# A nanobody against Piso0_000653: side chains at the interface

The starting design is a nanobody set against the Piso0_000653 protein from Debaryomycetaceae. All structures and outcomes here are computed rather than measured, with each swap judged by how a model rates the predicted interface.

Target sequence: MKVKFVSIISRDDKPLYIQAFDLDQAEFNDPKNANKFLQYNFLSHMALDILASPISLQIREQQDSTEDNEGVILLFIQEGVTVYGYETSTALKLVIGLGRDDEESRKQENDDKSGNTGNIKAERDGVKRIKDIFMQIHKCYIKAICNPFSNFDDENQGSEEMLQNERFDHNIKRIVNEWNAR

Starting nanobody: EVQLVESGGGLVQPGGSLRLSCAASGFTSDDYLMAWFRQAPGKEREGVSGIVSDIGFKYYADSVKGRFTISSDNAKNTVYLQMNSLRPEDTAVYYCARSSGDFTIPLNPDSFDYWGKGTLVTVSS

Co-folded model of the target and the binder:
Amino acid sequence: MKVKFVSIISRDDKPLYIQAFDLDQAEFNDPKNANKFLQYNFLSHMALDILASPISLQIREQQDSTEDNEGVILLFIQEGVTVYGYETSTALKLVIGLGRDDEESRKQENDDKSGNTGNIKAERDGVKRIKDIFMQIHKCYIKAICNPFSNFDDENQGSEEMLQNERFDHNIKRIVNEWNAR
Amino acid sequence: EVQLVESGGGLVQPGGSLRLSCAASGFTSDDYLMAWFRQAPGKEREGVSGIVSDIGFKYYADSVKGRFTISSDNAKNTVYLQMNSLRPEDTAVYYCARSSGDFTIPLNPDSFDYWGKGTLVTVSS
């Protein structure tokens, strides 16, 4: 499982940020890369629509039955991308899309699951791993909005302008690359 | 050939327990949402519980929360529904379903491509 995109949505349900990590590095103008980025933008807007709607309360209640999910919300699965959400205490919404790489990257996964019947710990570790990247993204966001040299519009907490810079992109990419390498 | 086969249905008294199993075969994808649906006489099919197979992310309808437990055995390609504290209103045909990738919340039967034949659960005093 690898992170395909990261998206950040304000407490007022405005899109603040999106970065894709499944783009062909050979040519940035490759039509395949443009199509993937459009796909991920579409998935991020679907996630926003769900999170902003009254149905999100029902979704959270249906998924908050135990501590097994640790506040992680399954939003949907589309075209091989599983989209998870997490809402912080300040109503900031974080979204990630997870997918698999080529079939070659999935071989020999049986060793990680060779334990006894009823691998509840393995299932719980998977959700904890997803929560971990949400927490790292949130920390990165807080560092960005607390920068004293930024010029915020007071009406737009966590303005898009604060997150549209190469330093923030680099930090999110590092977080994703470290998570994907595990 | 893709197949889902349910088992474990039967007749049980209120307060009793049953364990449903869904054996899946013929699937090539490792990432999928497996879900249990049920349909009582005269009612629409409703989502009961779901699990994302590799991650173990779990979902429960409010009506079964705290009484039912979903789990998976990936080595056997099988999903289980442990149903405890059964009530007469749990009487229904229970279906195992799998999404091939296009799925939105809440669980909508139209978003699932593969279905078992169903197994009858009767809770009778």
């Amino acid at each position: 499982m690898k992170v395909k995109f990261v998206s950040i949505i304000s407490r007022d349900d405005k899109p603040l940020y999106i970065q894709a990590f499944d783009l062909d590095q050979a040519e940035f103008n490759d039509p395949k890369n443009a199509n993937k980025f459009l796909q991920y933008n579409f998935l991020s807007h679907m996630a926003l629509d769900i999170l902003a709607s009254p149905i999100s309360l029902q979704i959270r209640e249906q998924q908050d039955s135990t501590e097994d999910n640790e506040g992680v919300i399954l939003l949907f699965i589309q075209e091989g991308v599983t989209v998870y959400g997490y809402e912080t205490s300040t109503a900031l919404k974080l979204v990630i899309g997870l997918g698999r790489d080529d079939e070659e990257s999935r071989k020999q996964e049986n060793d990680d699951k060779s334990g006894n019947t009823g691998n509840i710990k393995a299932e719980r570790d998977g959700v904890k791993r997803i929560k971990d990247i949400f927490m790292q993204i949130h920390k990165c966001y807080i560092k960005a909005i607390c920068n004293p040299f930024s010029n915020f519009d007071d009406e737009n907490q966590g303005s898009e302008e604060m997150l549209q810079n190469e330093r923030f992109d680099h930090n999110i990419k590092r977080i994703v690359n470290e998570w994907n390498a595990r | 050939e893709v197949q889902l086969v349910e088992s474990g249905g039967g007749l049980v008294q209120p307060g009793g327990s049953l364990r449903l199993s869904c054996a899946a075969s013929g699937f090539t994808s490792d990432d999928y949402l497996m879900a249990w649906f049920r349909q009582a006489p005269g009612k629409e099919r409703e989502g009961v519980s779901g699990i994302v197979s590799d991650i173990g992310f779990k979902y429960y309808a409010d009506s079964v929360k705290g009484r039912f437990t979903i789990s998976s055995d990936n080595a056997k390609n099988t999903v289980y529904l442990q149903m405890n504290s059964l009530r007469p209103e749990d009487t229904a045909v229970y279906y195992c379903a799998r999404s091939s990738g296009d799925f939105t919340i809440p669980l909508n039967p139209d978003s699932f491509d593969y279905w078992g034949k169903g197994t009858l659960v009767t809770v009778s005093s």

Numbering runs sequentially along each chain, without an antibody scheme. The binder's CDR3 lies along the target strand from Leu74 to Gln78. In CDR2, Ile55 and Phe57 cover a largely hydrophobic patch around target Tyr84 and Val127, while binder Asp31 and Asp54 form salt bridges with target Arg100. Each trial is compared with the parent sequence, the best design so far.

## Along the Leu74–Gln78 strand

Trial 1 puts isoleucine in place of Leu33 in CDR1, and predicted affinity increases greatly. The leucine only grazes target Ile77, whereas isoleucine packs against it. The pose shifts, bringing binder Val52 onto target Leu74 and costing Asp54 its salt bridge. Branching nearer the backbone probably suits this surface. The variant becomes the parent sequence.

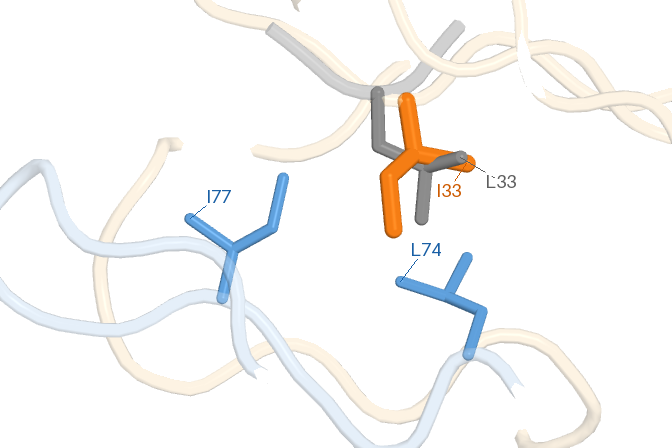
Isoleucine in place of Leu33 near target Leu74 and Ile77, with the old side chain gray, the new one orange and target residues blue. Dashes in these pictures mark polar contacts in a single prediction; a bond that most other predictions lack is treated as absent in the text.

Trial 2, with phenylalanine in place of Gly101 and serine in place of Pro106, ranks lower. Neither new CDR3 residue holds a steady contact, whereas the proline rested on target Leu74. Losing that packing may matter, as may replacing two residues that shape the loop's backbone.

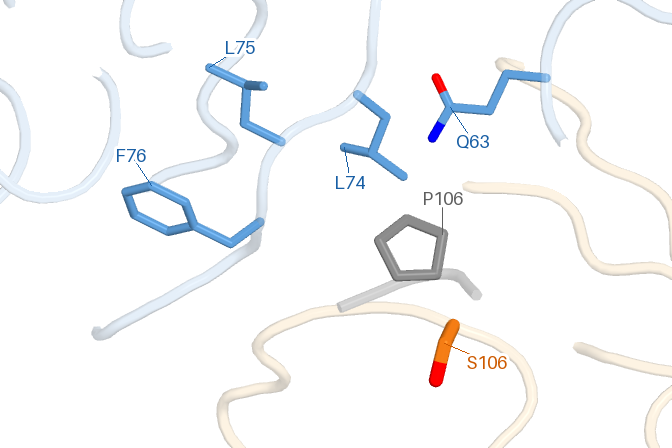
Serine in place of Pro106, with target Gln63, Leu74, Leu75 and Phe76.

In trial 3, phenylalanine in place of Ile105 gives a poorer predicted binder. The ring packs on target Ile59 and Leu74, improving on isoleucine's glancing contacts, but binder Asp54 loses its hold on target Thr82 and Tyr84. Extra bulk in CDR3 seems to be paid for in CDR2.

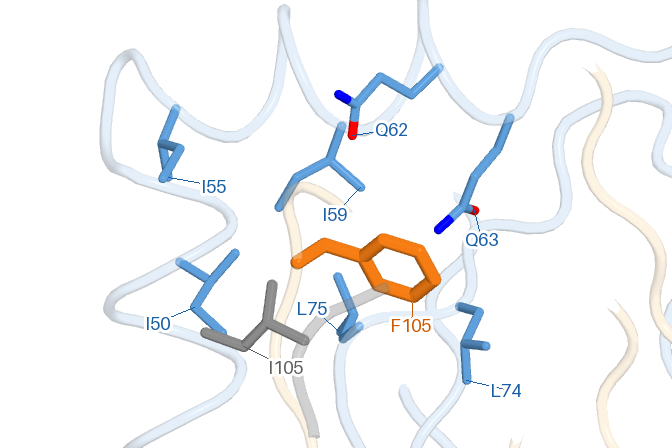
Phenylalanine in place of Ile105, with target Ile59, Leu74 and their neighbours.

Trial 4 combines glutamate in place of Asp102 with tyrosine in place of Phe103, and predicted affinity decreases. Either acid only brushes the target. Phenylalanine packed on target Met46, Phe76 and Gln78, while tyrosine keeps just Met46. Its hydroxyl may be unwelcome on this mostly nonpolar surface, although the swaps cannot be separated.

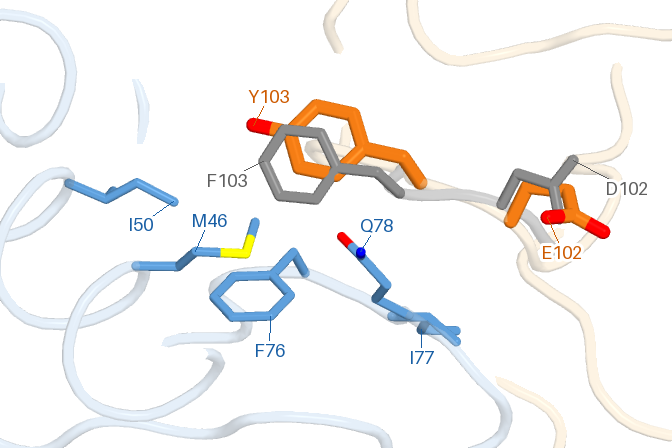
Glutamate in place of Asp102 and tyrosine in place of Phe103, with target Met46, Phe76, Ile77 and Gln78.

## The Tyr84 patch and the strand edge

With threonine in place of Ile55 and isoleucine in place of Thr104, trial 5 ranks lower. The new CDR2 threonine hydrogen-bonds to target Tyr84 but gives up packing on Val127. The new CDR3 isoleucine reaches target Met46 and Ile50, while the backbone hydrogen bond between position 104 and target Ile77 disappears. The pose shifts, and either loss could be responsible.

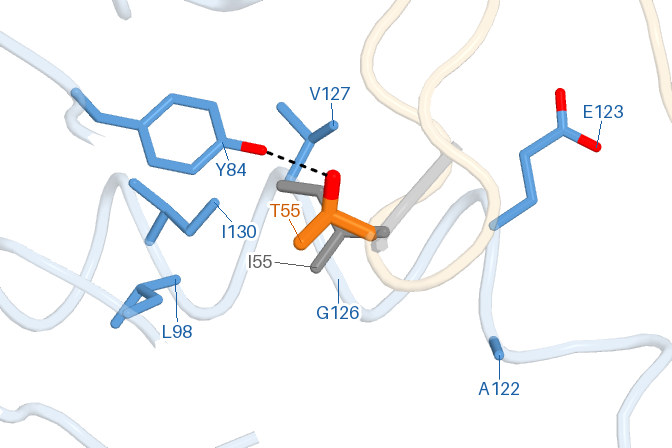
Threonine in place of Ile55, with target Tyr84, Gly126, Val127 and Ile130.

Trial 6 brings proline in place of Ile33 and asparagine in place of Phe103, and is a poorer predicted binder. Proline still packs on target Ile77. Asparagine makes backbone hydrogen bonds with target Ile77 and Gln78 but abandons Met46 and Phe76. These polar contacts may not repay the lost hydrophobic cover, though proline could also strain CDR1.

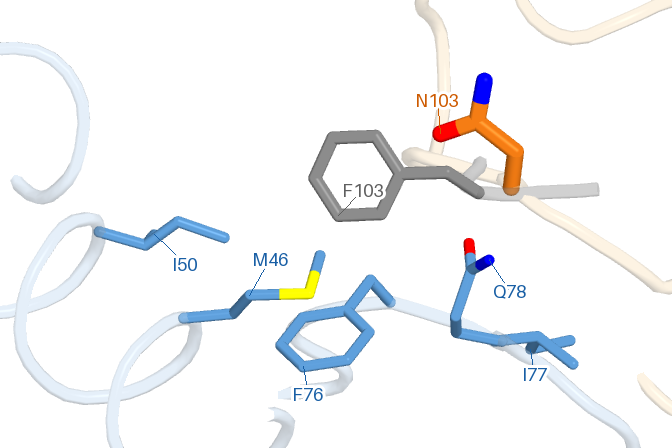
Asparagine in place of Phe103, with target Met46, Phe76, Ile77 and Gln78.

## From the Arg100 loop to Asn69

In trial 7, methionine in place of Asp31 and glycine in place of Leu107 increase predicted affinity. The salt bridge from position 31 to target Arg100 gives way to packing on Met1, Ile77, Gly80, Thr82 and Arg100 itself. Binder Ser29 gains a backbone hydrogen bond with that arginine. Glycine sheds the leucine's packing on target Gln58, Ile59 and Gln62. Methionine's broad contact is a plausible cause, but added freedom in CDR3 may contribute. Both swaps enter the parent sequence.

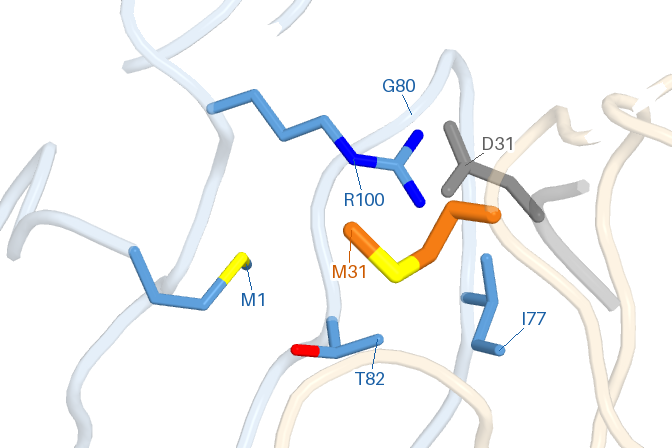
Methionine in place of Asp31, with target Met1, Ile77, Gly80, Thr82 and Arg100.

Phenylalanine in place of Lys58, in trial 8, leaves predicted affinity about the same. The backbone hydrogen bond with target Asn69 survives, and the ring adds packing on target Asp68 and Arg124. Contacts lost by binder Ser29 and Met31 may offset that gain. The parent sequence keeps its lysine.

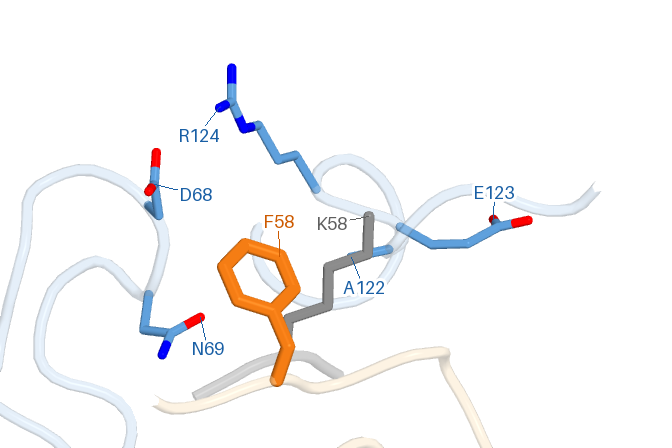
Phenylalanine in place of Lys58, with target Asp68, Asn69 and Arg124.

Trial 9, with histidine in place of Phe57 and isoleucine in place of Phe103, is a better predicted binder. Histidine gives up target Asn69 and Val72 through Leu74, but stays on Tyr84 and Val127 and adds a hydrogen bond to Tyr84. Isoleucine releases target Met46 and Ile50 while retaining Phe76 and Gln78. Unlike the tyrosine and asparagine tried there, it is wholly nonpolar. Neither swap can be credited alone, and both pass into the parent sequence.

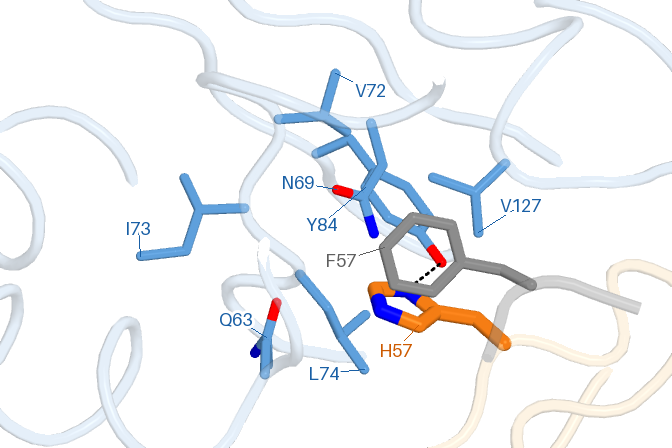
Histidine in place of Phe57, with target Leu74, Tyr84, Val127 and nearby residues.

## CDR1 against Arg100

Trial 10 places leucine in place of Ser29, and predicted affinity decreases sharply. The serine had a backbone hydrogen bond with target Arg100 and lay against Glu109. With leucine, the model cannot settle on a reliable arrangement, so new contacts cannot be read. A larger, greasy side chain may fit badly beside these charged residues.

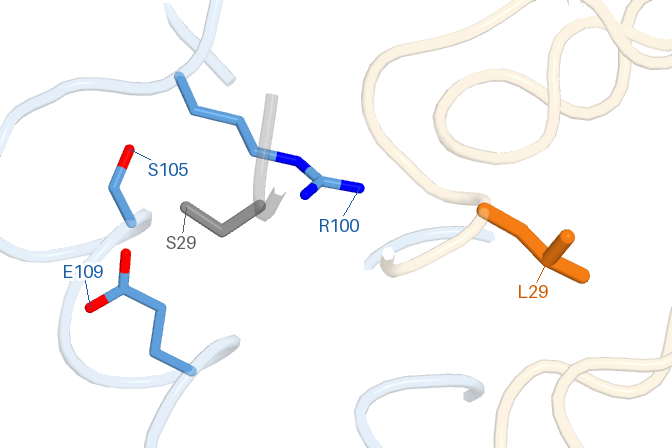
Leucine in place of Ser29, laid onto the parent's pose, with target Arg100, Ser105 and Glu109.

Arginine in place of Ser29 and tyrosine in place of Pro106 make trial 11 a much poorer predicted binder. Arginine keeps the backbone bond and forms a salt bridge with target Asp112; tyrosine packs on target Ile59 and Leu74 but loses Leu75. Meanwhile binder Met31 leaves target Gly99 and Arg100. Together with trial 10, this suggests position 29 needs to stay small, though removing the proline may share the blame.

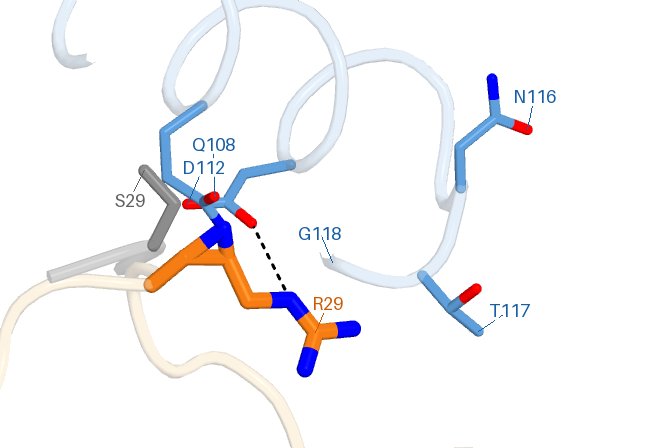
Arginine in place of Ser29, with the parent laid onto the new pose, near target Gln108 and Asp112.

Trial 12 uses histidine in place of Asp30 and serine in place of Gly107, and ranks far lower. The aspartate packed on target Gly80 and made a backbone hydrogen bond with Arg100. Neither replacement keeps a steady contact, and binder Met31 again slips off Gly99 and Arg100. Since the glycine hardly touched the target, disturbance of CDR1 is the more visible explanation, but it is not isolated.

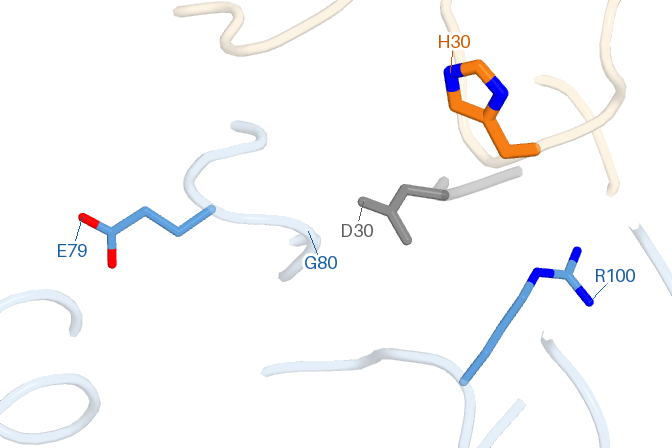
Histidine in place of Asp30, with target Glu79, Gly80 and Arg100.

In trial 13, predicted affinity decreases with valine in place of Met31. Valine touches only target Gly80, where methionine reached Met1, Gly99 and Arg100, and binder Asp54 loses its salt bridge to Arg100. Hydrophobicity alone seems insufficient here; length and flexibility probably matter too.

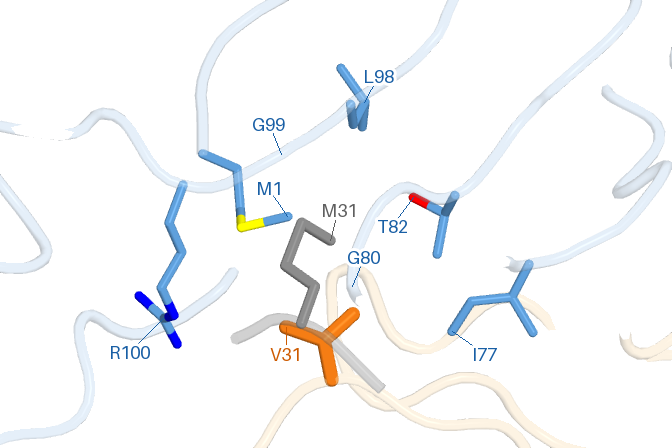
Valine in place of Met31, with target Met1, Gly80, Gly99 and Arg100.

## CDR2 between Tyr84 and Arg100

Trial 14, with phenylalanine in place of Ile55 and histidine in place of Ile103, ranks lower. The phenylalanine reaches target Glu123 and Trp179 but no longer packs on Tyr84. Histidine hydrogen-bonds to target Gln78 and leaves Phe76, the residue that tyrosine and asparagine also left uncovered. Binder Met31 loses target Gly99 and Arg100 as well, so several causes are possible.

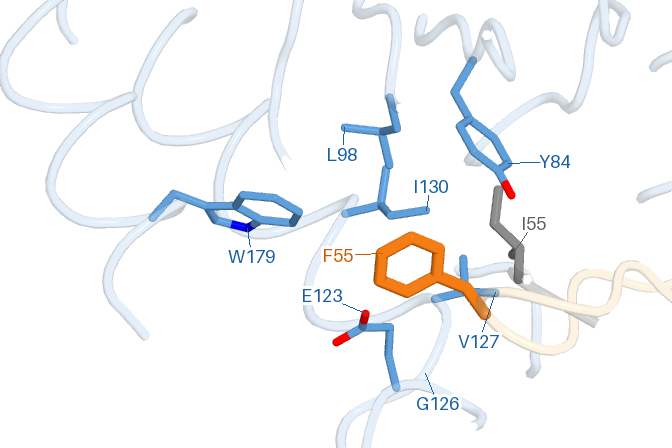
Phenylalanine in place of Ile55, with target Tyr84, Leu98, Val127, Ile130 and Trp179.

With glutamate in place of Ser53, trial 15 shows a large decrease in predicted affinity. The serine only skims target Arg100, and glutamate finds no lasting partner despite the opposite charge. Binder Ile55 loses target Ile130, and Pro106 loses target Leu75. These changes hardly explain so large a drop; the longer side chain may distort CDR2.

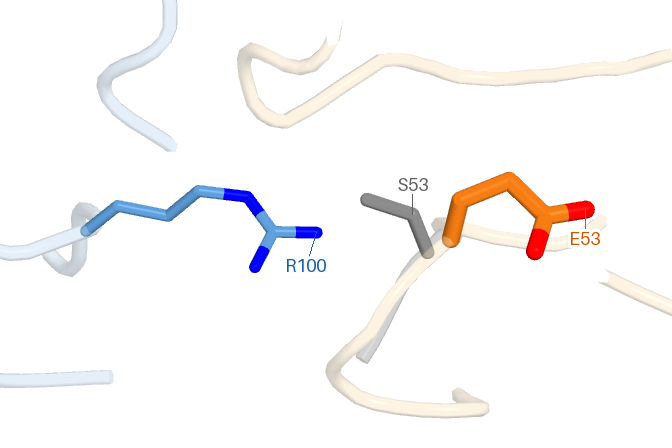
Glutamate in place of Ser53, with target Arg100.

## What the target asks of a binder

The best design is that of trial 9. It carries Met31, Ile33, His57, Ile103 and Gly107, ranks far higher than the start, and has a confidently predicted interface.

Final nanobody: EVQLVESGGGLVQPGGSLRLSCAASGFTSDMYIMAWFRQAPGKEREGVSGIVSDIGHKYYADSVKGRFTISSDNAKNTVYLQMNSLRPEDTAVYYCARSSGDITIPGNPDSFDYWGKGTLVTVSS

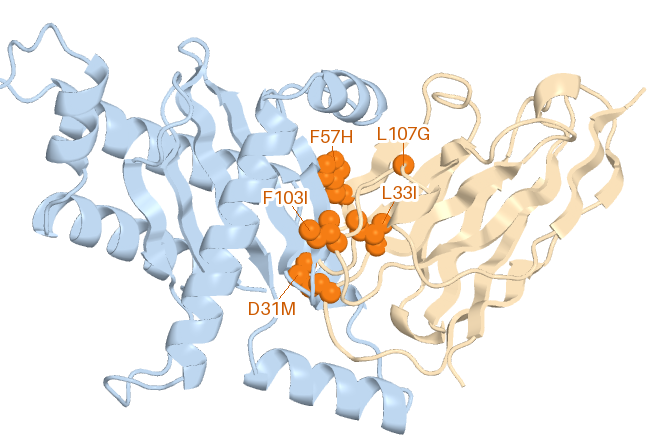
The final complex, with the target pale blue, the binder pale orange and side chains that differ from the start as orange spheres.

Along the target strand, the predictions favor compact nonpolar side chains: binder Ile33 on target Ile77, Ile103 on Phe76, and Pro106 on Leu74 and Leu75, with Thr104 pairing backbone to backbone with Ile77. On the target's Tyr84 patch, they favor binder Ile55 for packing and His57 as a ring that can hydrogen-bond. Around target Arg100, they favor a small Ser29, backbone contact from Asp30, a long, flexible Met31 and a salt bridge from Asp54.

They disfavor bulk at binder positions 29 and 105, glutamate at 53 and valine at 31. Polar groups at 103 and replacements of Ile55 or Pro106 also fare poorly, though only ever tested alongside other swaps. Throughout, a new contact is best weighed against those it displaces elsewhere.